Researcher: The target is a DUF1805 domain-containing protein from an Omnitrophica bacterium.

Target sequence: MLAVTKKIKTGSQTIEALLFPLQGKNLIVLRGSRGYVMCGYLNTSVARKCNDAAVKITGVATIADALRARVHSLTPAARRLGIKKGDIIKDILALIA

Starting minibinder: GTEDLIEEIEELAEEVIKKLRKSKSPEEYEEYILEFIKIAQEKIFKYLIDDDDDDDDGKGPYRFFIAKLFKLVEVIKEIEK

Co-folded model of the target and the binder:
């Protein structure tokens, strides 16, 4: 119903954001050219096997919530970009853009 | 190989687009998107188990799956306009 796609600026770069209502929880994804942030509907173990820089967040309902959320878990590729567990998502967007 | 997997994900996404365009129910949109997420991730997972898993010289199938997810949501937004 209230599906959202929008662009978020980080410095001179852009992050694409998606929000889609799914059966009681929102699907939320933030993607850049180097990596992406994803909710619990998406499987970070599979992204890890693909050698992707993926970051998981939990307990978020909106894109604004996602930006304030802390990194719950992440793939080795995301860690190599300088991201670590507990980082605030809005602060690491430039690293995945 | 990875190209075959990407083609399977593309075909799956195209079938979902057809269902979305035929549907008039937001509840069906949610079901189709959730089914896409589950099936696509299952296909990628099975590929990674069955293959030698060393073919990562570029765009991975998970990035492609994410891109298609964005496309599906854009289609829903177009339909609901």
């Amino acid at each position: 119903m209230l599906a959202v796609t929008k662009k978020i600026k980080t410095g001179s770069q852009t992050i694409e954001a998606l929000l889609f209502p799914l059966q009681g929880k929102n699907l939320i994804v933030l993607r850049g050219s180097r990596g992406y942030v994803m909710c619990g509907y998406l499987n970070t173990s599979v992204a890890r096997k693909c050698n992707d820089a993926a970051v998981k967040i939990t307990g978020v309902a909106t894109i604004a919530d996602a930006l304030r959320a802390r990194v719950h878990s992440l793939t080795p590729a995301a860690r190599r970009l300088g991201i670590k567990k507990g980082d605030i998502i809005k602060d690491i967007l430039a690293l995945i853009a | 190989g990875t190209e075959d997997l990407i083609e399977e994900i593309e075909e799956l996404a195209e079938e979902v687009i057809k269902k979305l365009r035929k549907s008039k129910s937001p509840e069906e949109y949610e079901e189709y998107i959730l089914e896409f997420i589950k099936i696509a991730q299952e296909k990628i997972f099975k590929y990674l188990i069955d293959d030698d898993d060393d073919d990562d010289d570029g765009k991975g199938p998970y990035r492609f799956f994410i891109a298609k997810l964005f496309k599906l949501v854009e289609v829903i937004k177009e339909i609901e306009k």

Modeller: All structures and effects here are computed rather than measured, with each outcome drawn from a comparison of predicted interfaces.

Researcher: If the binder carried I66S/F70W, would it lose its grip on the target?

Modeller: Yes, its predicted grip loosens sharply, and no reliable complex emerges. In the starting binder, I66 rests on target Y36, while F70 covers target E16, A17, L18, V29 and R31. Serine gives up hydrophobic surface and tryptophan may be too bulky, so either could be responsible.

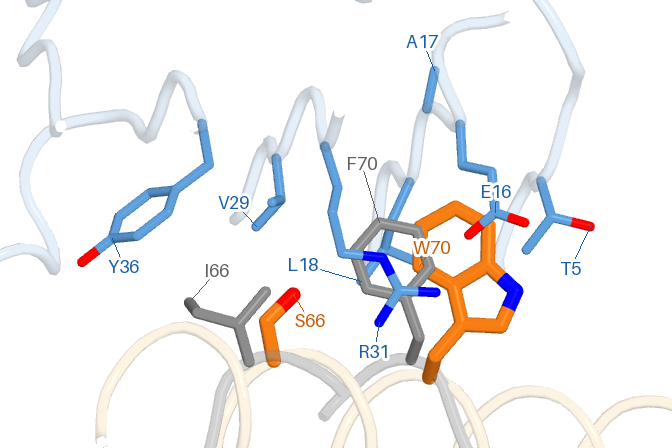
Close-up of I66S/F70W by target L18, V29 and Y36, with old side chains gray, new ones orange and target residues blue. Throughout, dashed lines are the polar contacts of just the one model drawn; only those that persist from model to model count as bonds in the text.

Researcher: Is Q41L/L69F a stronger or weaker binder than the incumbent, our best design so far?

Modeller: Much weaker, by prediction, again without a dependable pose. Binder Q41 hydrogen-bonds to the backbone of target Y41 and N43, which a leucine side chain cannot do. Binder L69 lies against target L27, where a ring might not fit.

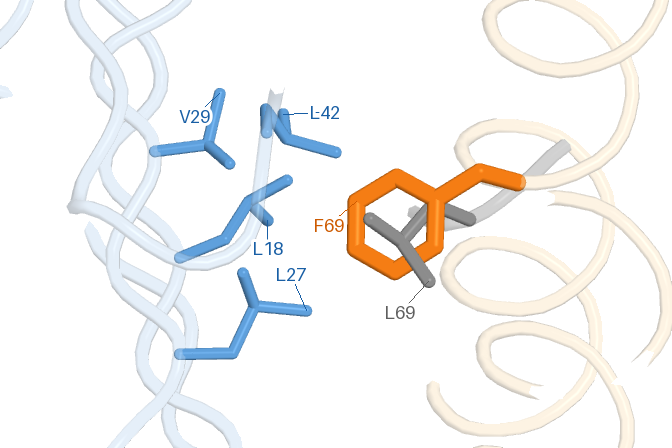
Close-up of L69F with target L18, L27, V29 and L42.

Researcher: Does F45L/I66Y improve binding?

Modeller: No, predicted binding is much worse. Binder L45 keeps target V46 and adds K49, and Y66 reaches beyond target Y36 to V29 and L42. However, binder I37 loses target L27. The larger tyrosine may disturb the neighbouring packing despite touching more residues.

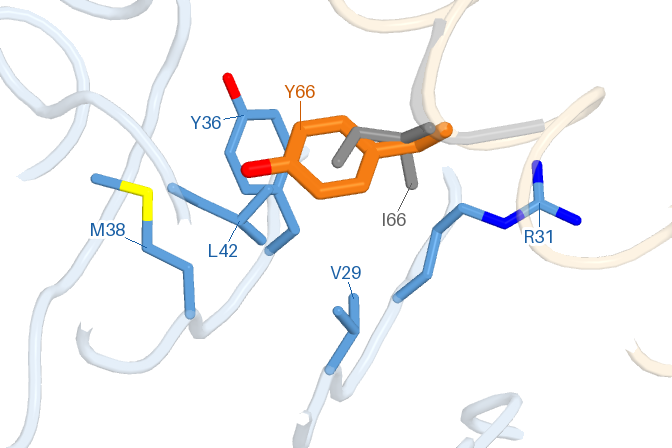
Close-up of I66Y with target V29, Y36 and L42.

Researcher: How would you describe the impact of E30D/E74I?

Modeller: Negligible, the predictions suggest, so the incumbent stays. The shorter binder D30 gives up target F20 and P21 but keeps L22 and the hydrogen bond to the Q23 backbone. Binder I74 loses the glutamate's bond to target T5. Small rearrangements elsewhere may compensate.

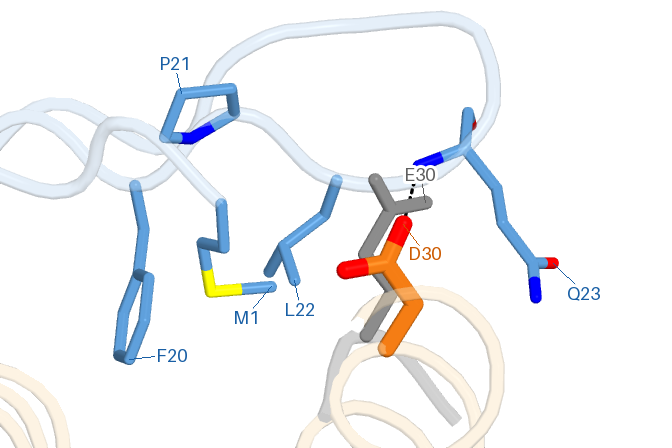
Close-up of E30D with target F20, P21, L22 and Q23.

Researcher: Would E30Q/D51N loosen the binder's grip?

Modeller: No, its modelled grip tightens, and this design becomes the incumbent. Binder Q30 still lies on target F20, P21 and L22, but its backbone partner changes from Q23 to P21. An amide can donate a hydrogen bond to a carbonyl, which may help. Binder N51, like the aspartate, makes no lasting contact. Both substitutions remove a negative charge, and their effects cannot be separated.

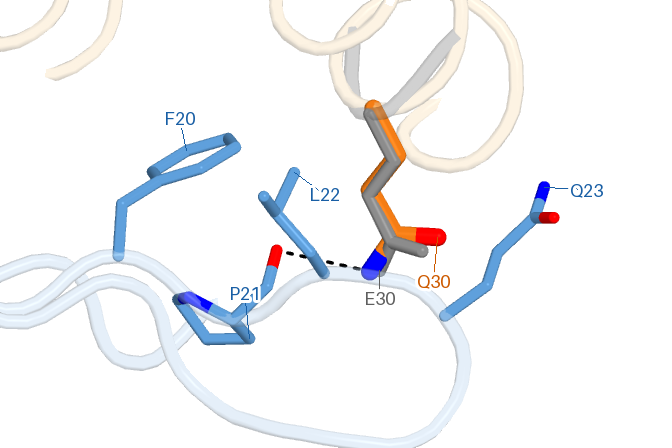
Close-up of E30Q with target F20, P21, L22 and Q23.

Researcher: Is F70R/K77R stronger or weaker than the incumbent?

Modeller: Far weaker in the prediction. Binder R70 forms a salt bridge with target E16 and bonds to the A17 backbone, but abandons V29 and R31. Binder R63 now sits near the like-charged target R31, while R77 preserves the bond to target T5. The new polar contacts probably cannot replace phenylalanine's hydrophobic coverage.

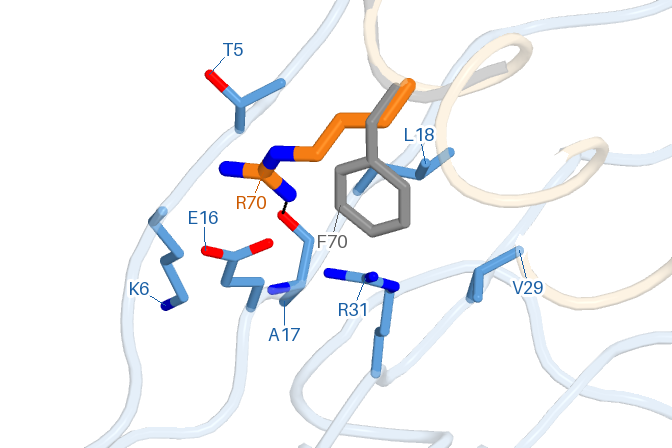
Close-up of F70R with target E16, A17, L18, V29 and R31.

Researcher: Does F45L/Y62N improve binding?

Modeller: Yes, it is predicted to, and both substitutions are carried forward. Binder N62 gives up the tyrosine's contacts with target M38, N43 and A47, keeps V46 and C50, and hydrogen-bonds to Y36. Binder L45 adds target K49, and I66 gains target L42. A small polar residue may fit better at 62. Since F45L also appears in a much weaker design, its partner substitution seems to matter.

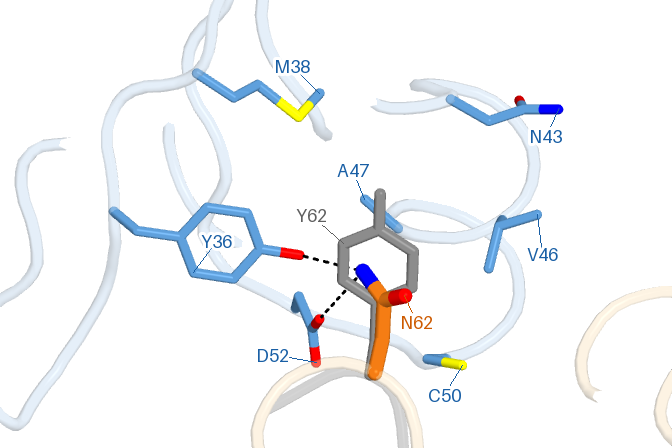
Close-up of Y62N with target Y36, V46 and C50.

Researcher: What is the impact of I37L/A67Y?

Modeller: Most likely negligible for predicted binding, and neither is kept. Binder residue 37 trades target L27 for Y41, plausibly an even exchange. Binder Y67 only grazes target R31, as the alanine does.

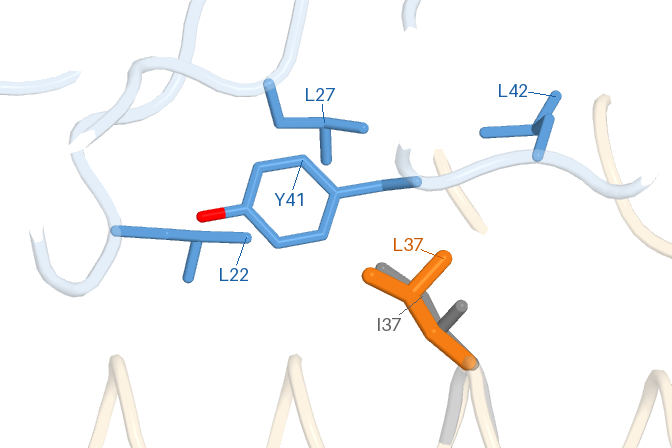
Close-up of I37L with target L27 and Y41.

Researcher: Would the binder lose its grip with P26D/I33V?

Modeller: Yes, a large loss is predicted, and the binder shifts position. In the incumbent, P26 touches target M1 and I33 lies on target F20 and L22. Neither replacement holds a contact. Adding a charge and shortening a side chain beside this greasy patch may both weaken its anchoring.

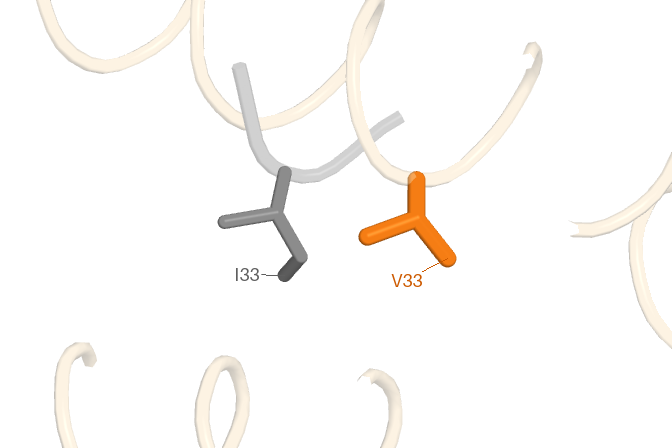
Close-up of I33V with the binders superimposed and no target residue near enough to draw.

Researcher: Is Q30E/L34K stronger or weaker?

Modeller: Much weaker as modelled, with a displaced pose. Both positions leave the target, and binder I33 and I37 lose contacts too. The starting design accommodates E30, so I suspect L34K, which puts a charge where leucine meets target L22 and Y41.

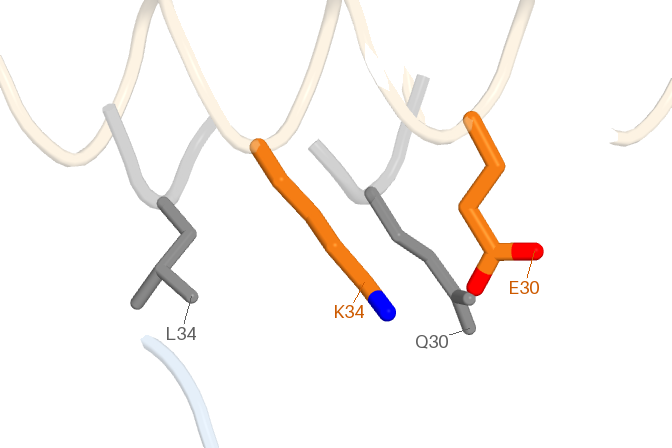
Close-up of Q30E/L34K with the binders superimposed and no target residue near enough to draw.

Researcher: Does I66M/E80F improve binding?

Modeller: No, computed binding is worse. Binder M66 still meets target Y36 and L42, and F80 still meets target M1. Binder R63 loses a hydrogen bond to the target G32 backbone, but otherwise the contacts offer little explanation.

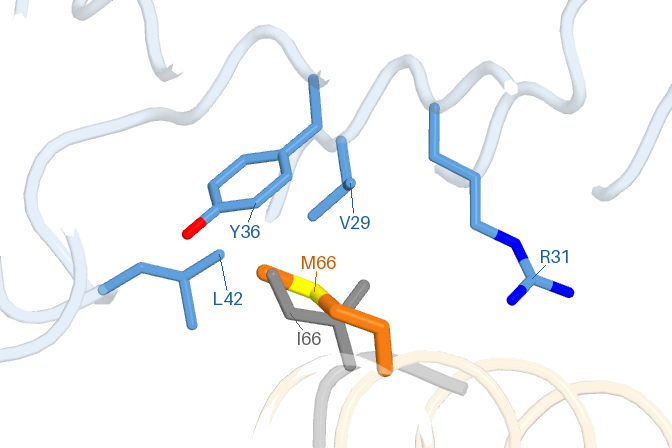
Close-up of I66M with target Y36 and L42.

Researcher: How would you describe the impact of N62I/F70H?

Modeller: Strongly negative, by prediction. Binder I62 touches target Y36, V46, A47 and C50 but cannot hydrogen-bond to Y36. Binder H70 retains only target L18 from the phenylalanine's broad footprint. Both losses could contribute, and every design replacing F70 so far fares badly.

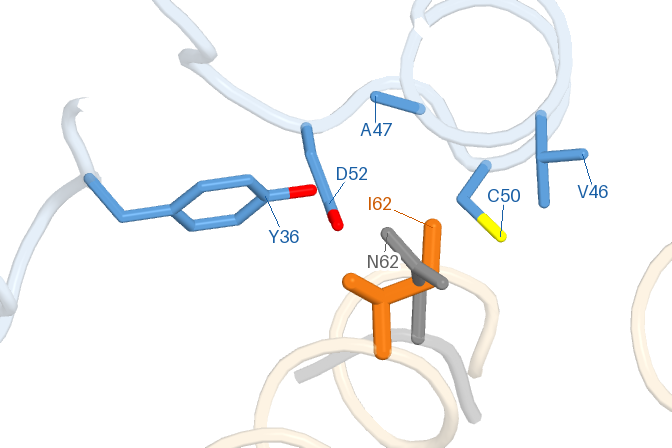
Close-up of N62I with target Y36, V46, A47 and C50.

Researcher: Would L34V/Q41N loosen the grip?

Modeller: Yes, the expected grip is looser. Binder V34 keeps target L22 but loses Y41. Binder N41 merely brushes target Y41 and makes neither of the glutamine's backbone bonds. Both substitutions preserve the chemistry while shortening the side chain, so reach appears to matter.

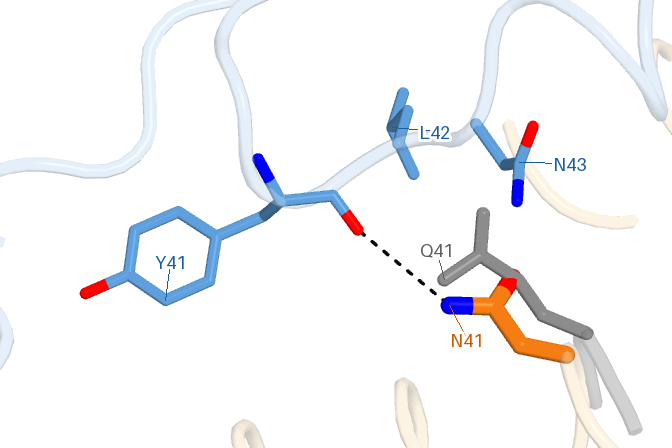
Close-up of Q41N with target Y41, L42 and N43.

Researcher: Is Q30E/G60K stronger or weaker than the incumbent?

Modeller: Neither, it is predicted to be about on par, and the incumbent stays. Binder E30 leaves target F20 and P21 and bonds to the Q23 backbone instead. Binder K60 skims target C50, N51 and D52. A small loss and gain might cancel, or both might be unimportant.

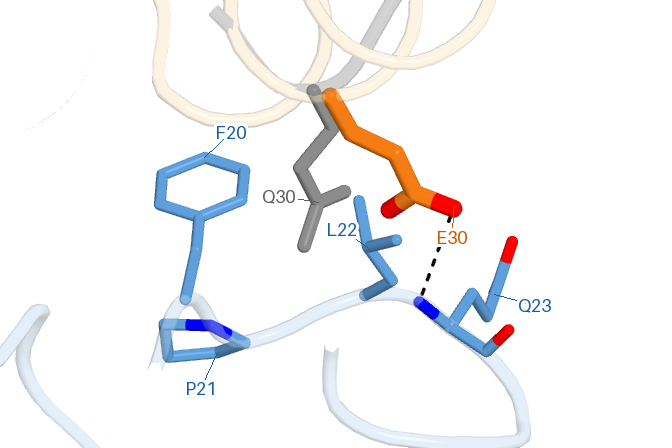
Close-up of Q30E with target F20, P21, L22 and Q23.

Researcher: Does Q41L/P61Y improve binding?

Modeller: No, the prediction is far worse, with no trustworthy pose. Leucine again removes binder Q41's backbone bonds, and tyrosine replaces the compact P61 against target C50. Both Q41L designs lose their pose, which implicates the glutamine, though each carries another substitution.

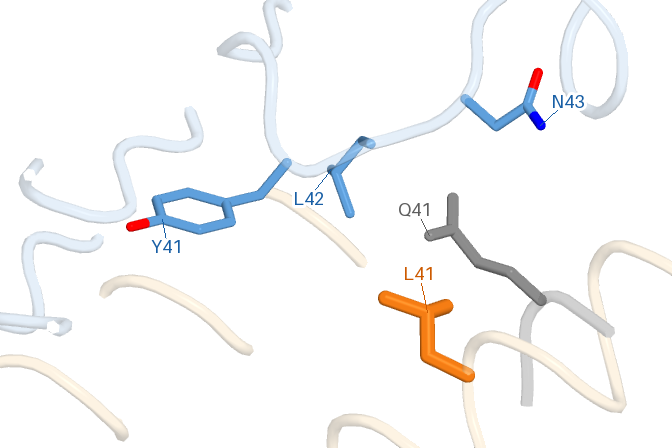
Close-up of Q41L, overlaid on the incumbent, with target Y41, L42 and N43.

Researcher: What is the impact of L69K/E74R?

Modeller: Very negative in the model, which cannot place the binder convincingly. Binder K69 would bring a charge against target L27, and R74 replaces the glutamate bonded to target T5. The E74I design loses that bond with little effect, so L69K is the likelier cause.

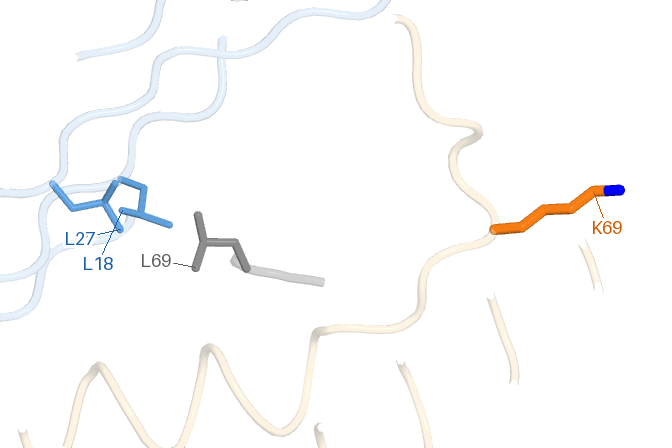
Close-up of L69K, overlaid on the incumbent, with target L18 and L27.

Researcher: With P26F/G60K, would the binder lose its grip?

Modeller: No, its predicted grip tightens, making this the new incumbent. Where binder P26 touches only target M1, F26 lies across L2, F20 and P21, extending the hydrophobic interface. Binder K60 hydrogen-bonds to the target N51 backbone, which the glycine does not contact. G60K brings no net gain alongside Q30E, which hints at a role for F26 without isolating it.

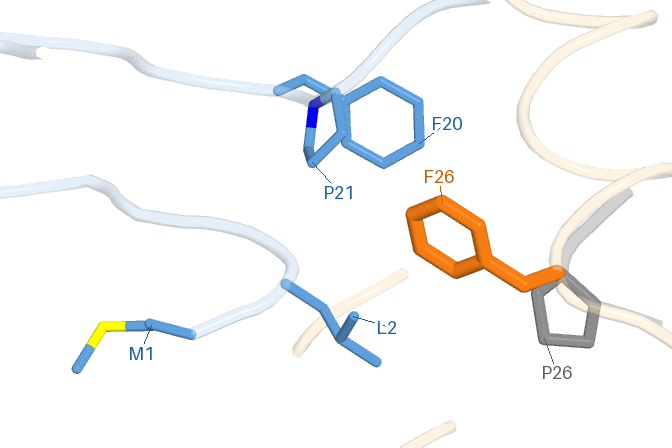
Close-up of P26F with target L2, F20 and P21.

Researcher: Is I37L/K77A stronger or weaker?

Modeller: Far weaker, the prediction says, and the pose moves. Binder L37 leaves target L27 and only grazes L2, while A77 loses the lysine's bond to target T5. Binder F26 and Q30 also come off target F20. I37L is tolerated in an earlier design, so suspicion falls on K77A or the combination.

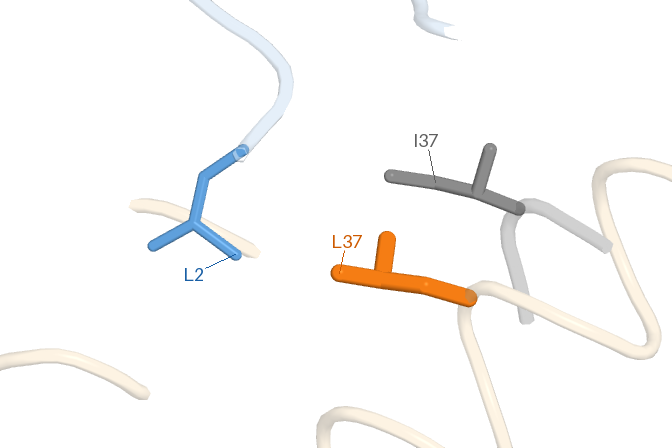
Close-up of I37L with the binders superimposed, showing target L2.

Researcher: Which design is best overall?

Modeller: The one carrying P26F/E30Q/F45L/D51N/G60K/Y62N. It is predicted to bind far better than the start, with a confidently modelled interface.

Final sequence: GTEDLIEEIEELAEEVIKKLRKSKSFEEYQEYILEFIKIAQEKILKYLIDNDDDDDDGKKPNRFFIAKLFKLVEVIKEIEK

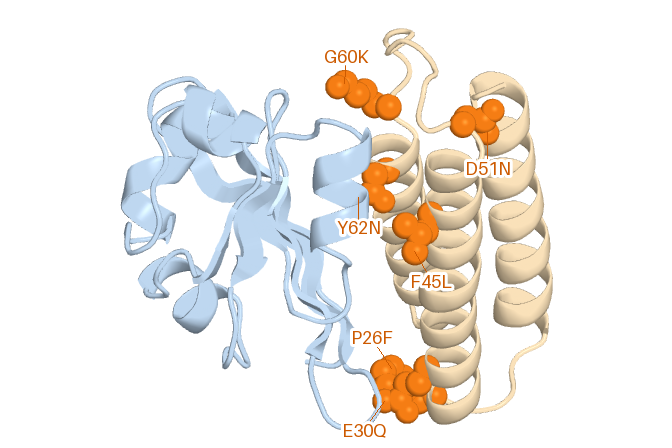
The whole final complex, with the target pale blue, the binder pale orange and side chains that differ from the start as orange spheres.

Researcher: What does this target want from a binder?

Modeller: The predictions favor well-fitted hydrophobic side chains along two binder helices, though paired substitutions leave individual credit uncertain. Binder F26, I33 and L34 cover the region around target F20 and L22, while I37 and L69 meet target L27. Binder F70 spans target L18 and V29, I66 sits on target Y36 and L42, and L45 rests on target V46 and K49.

They also favor polar groups of the right length: binder Q41 for the backbone of target Y41 and N43, Q30 for that of target P21, N62 for target Y36, and probably K77 for target T5. Binder positions 30, 67 and 74 seem more forgiving. The predictions argue against charges at binder 34, 69 and 70, shorter side chains at 33, 34 and 41, and replacing I66, F70 or Q41, even when the replacement touches more of the target.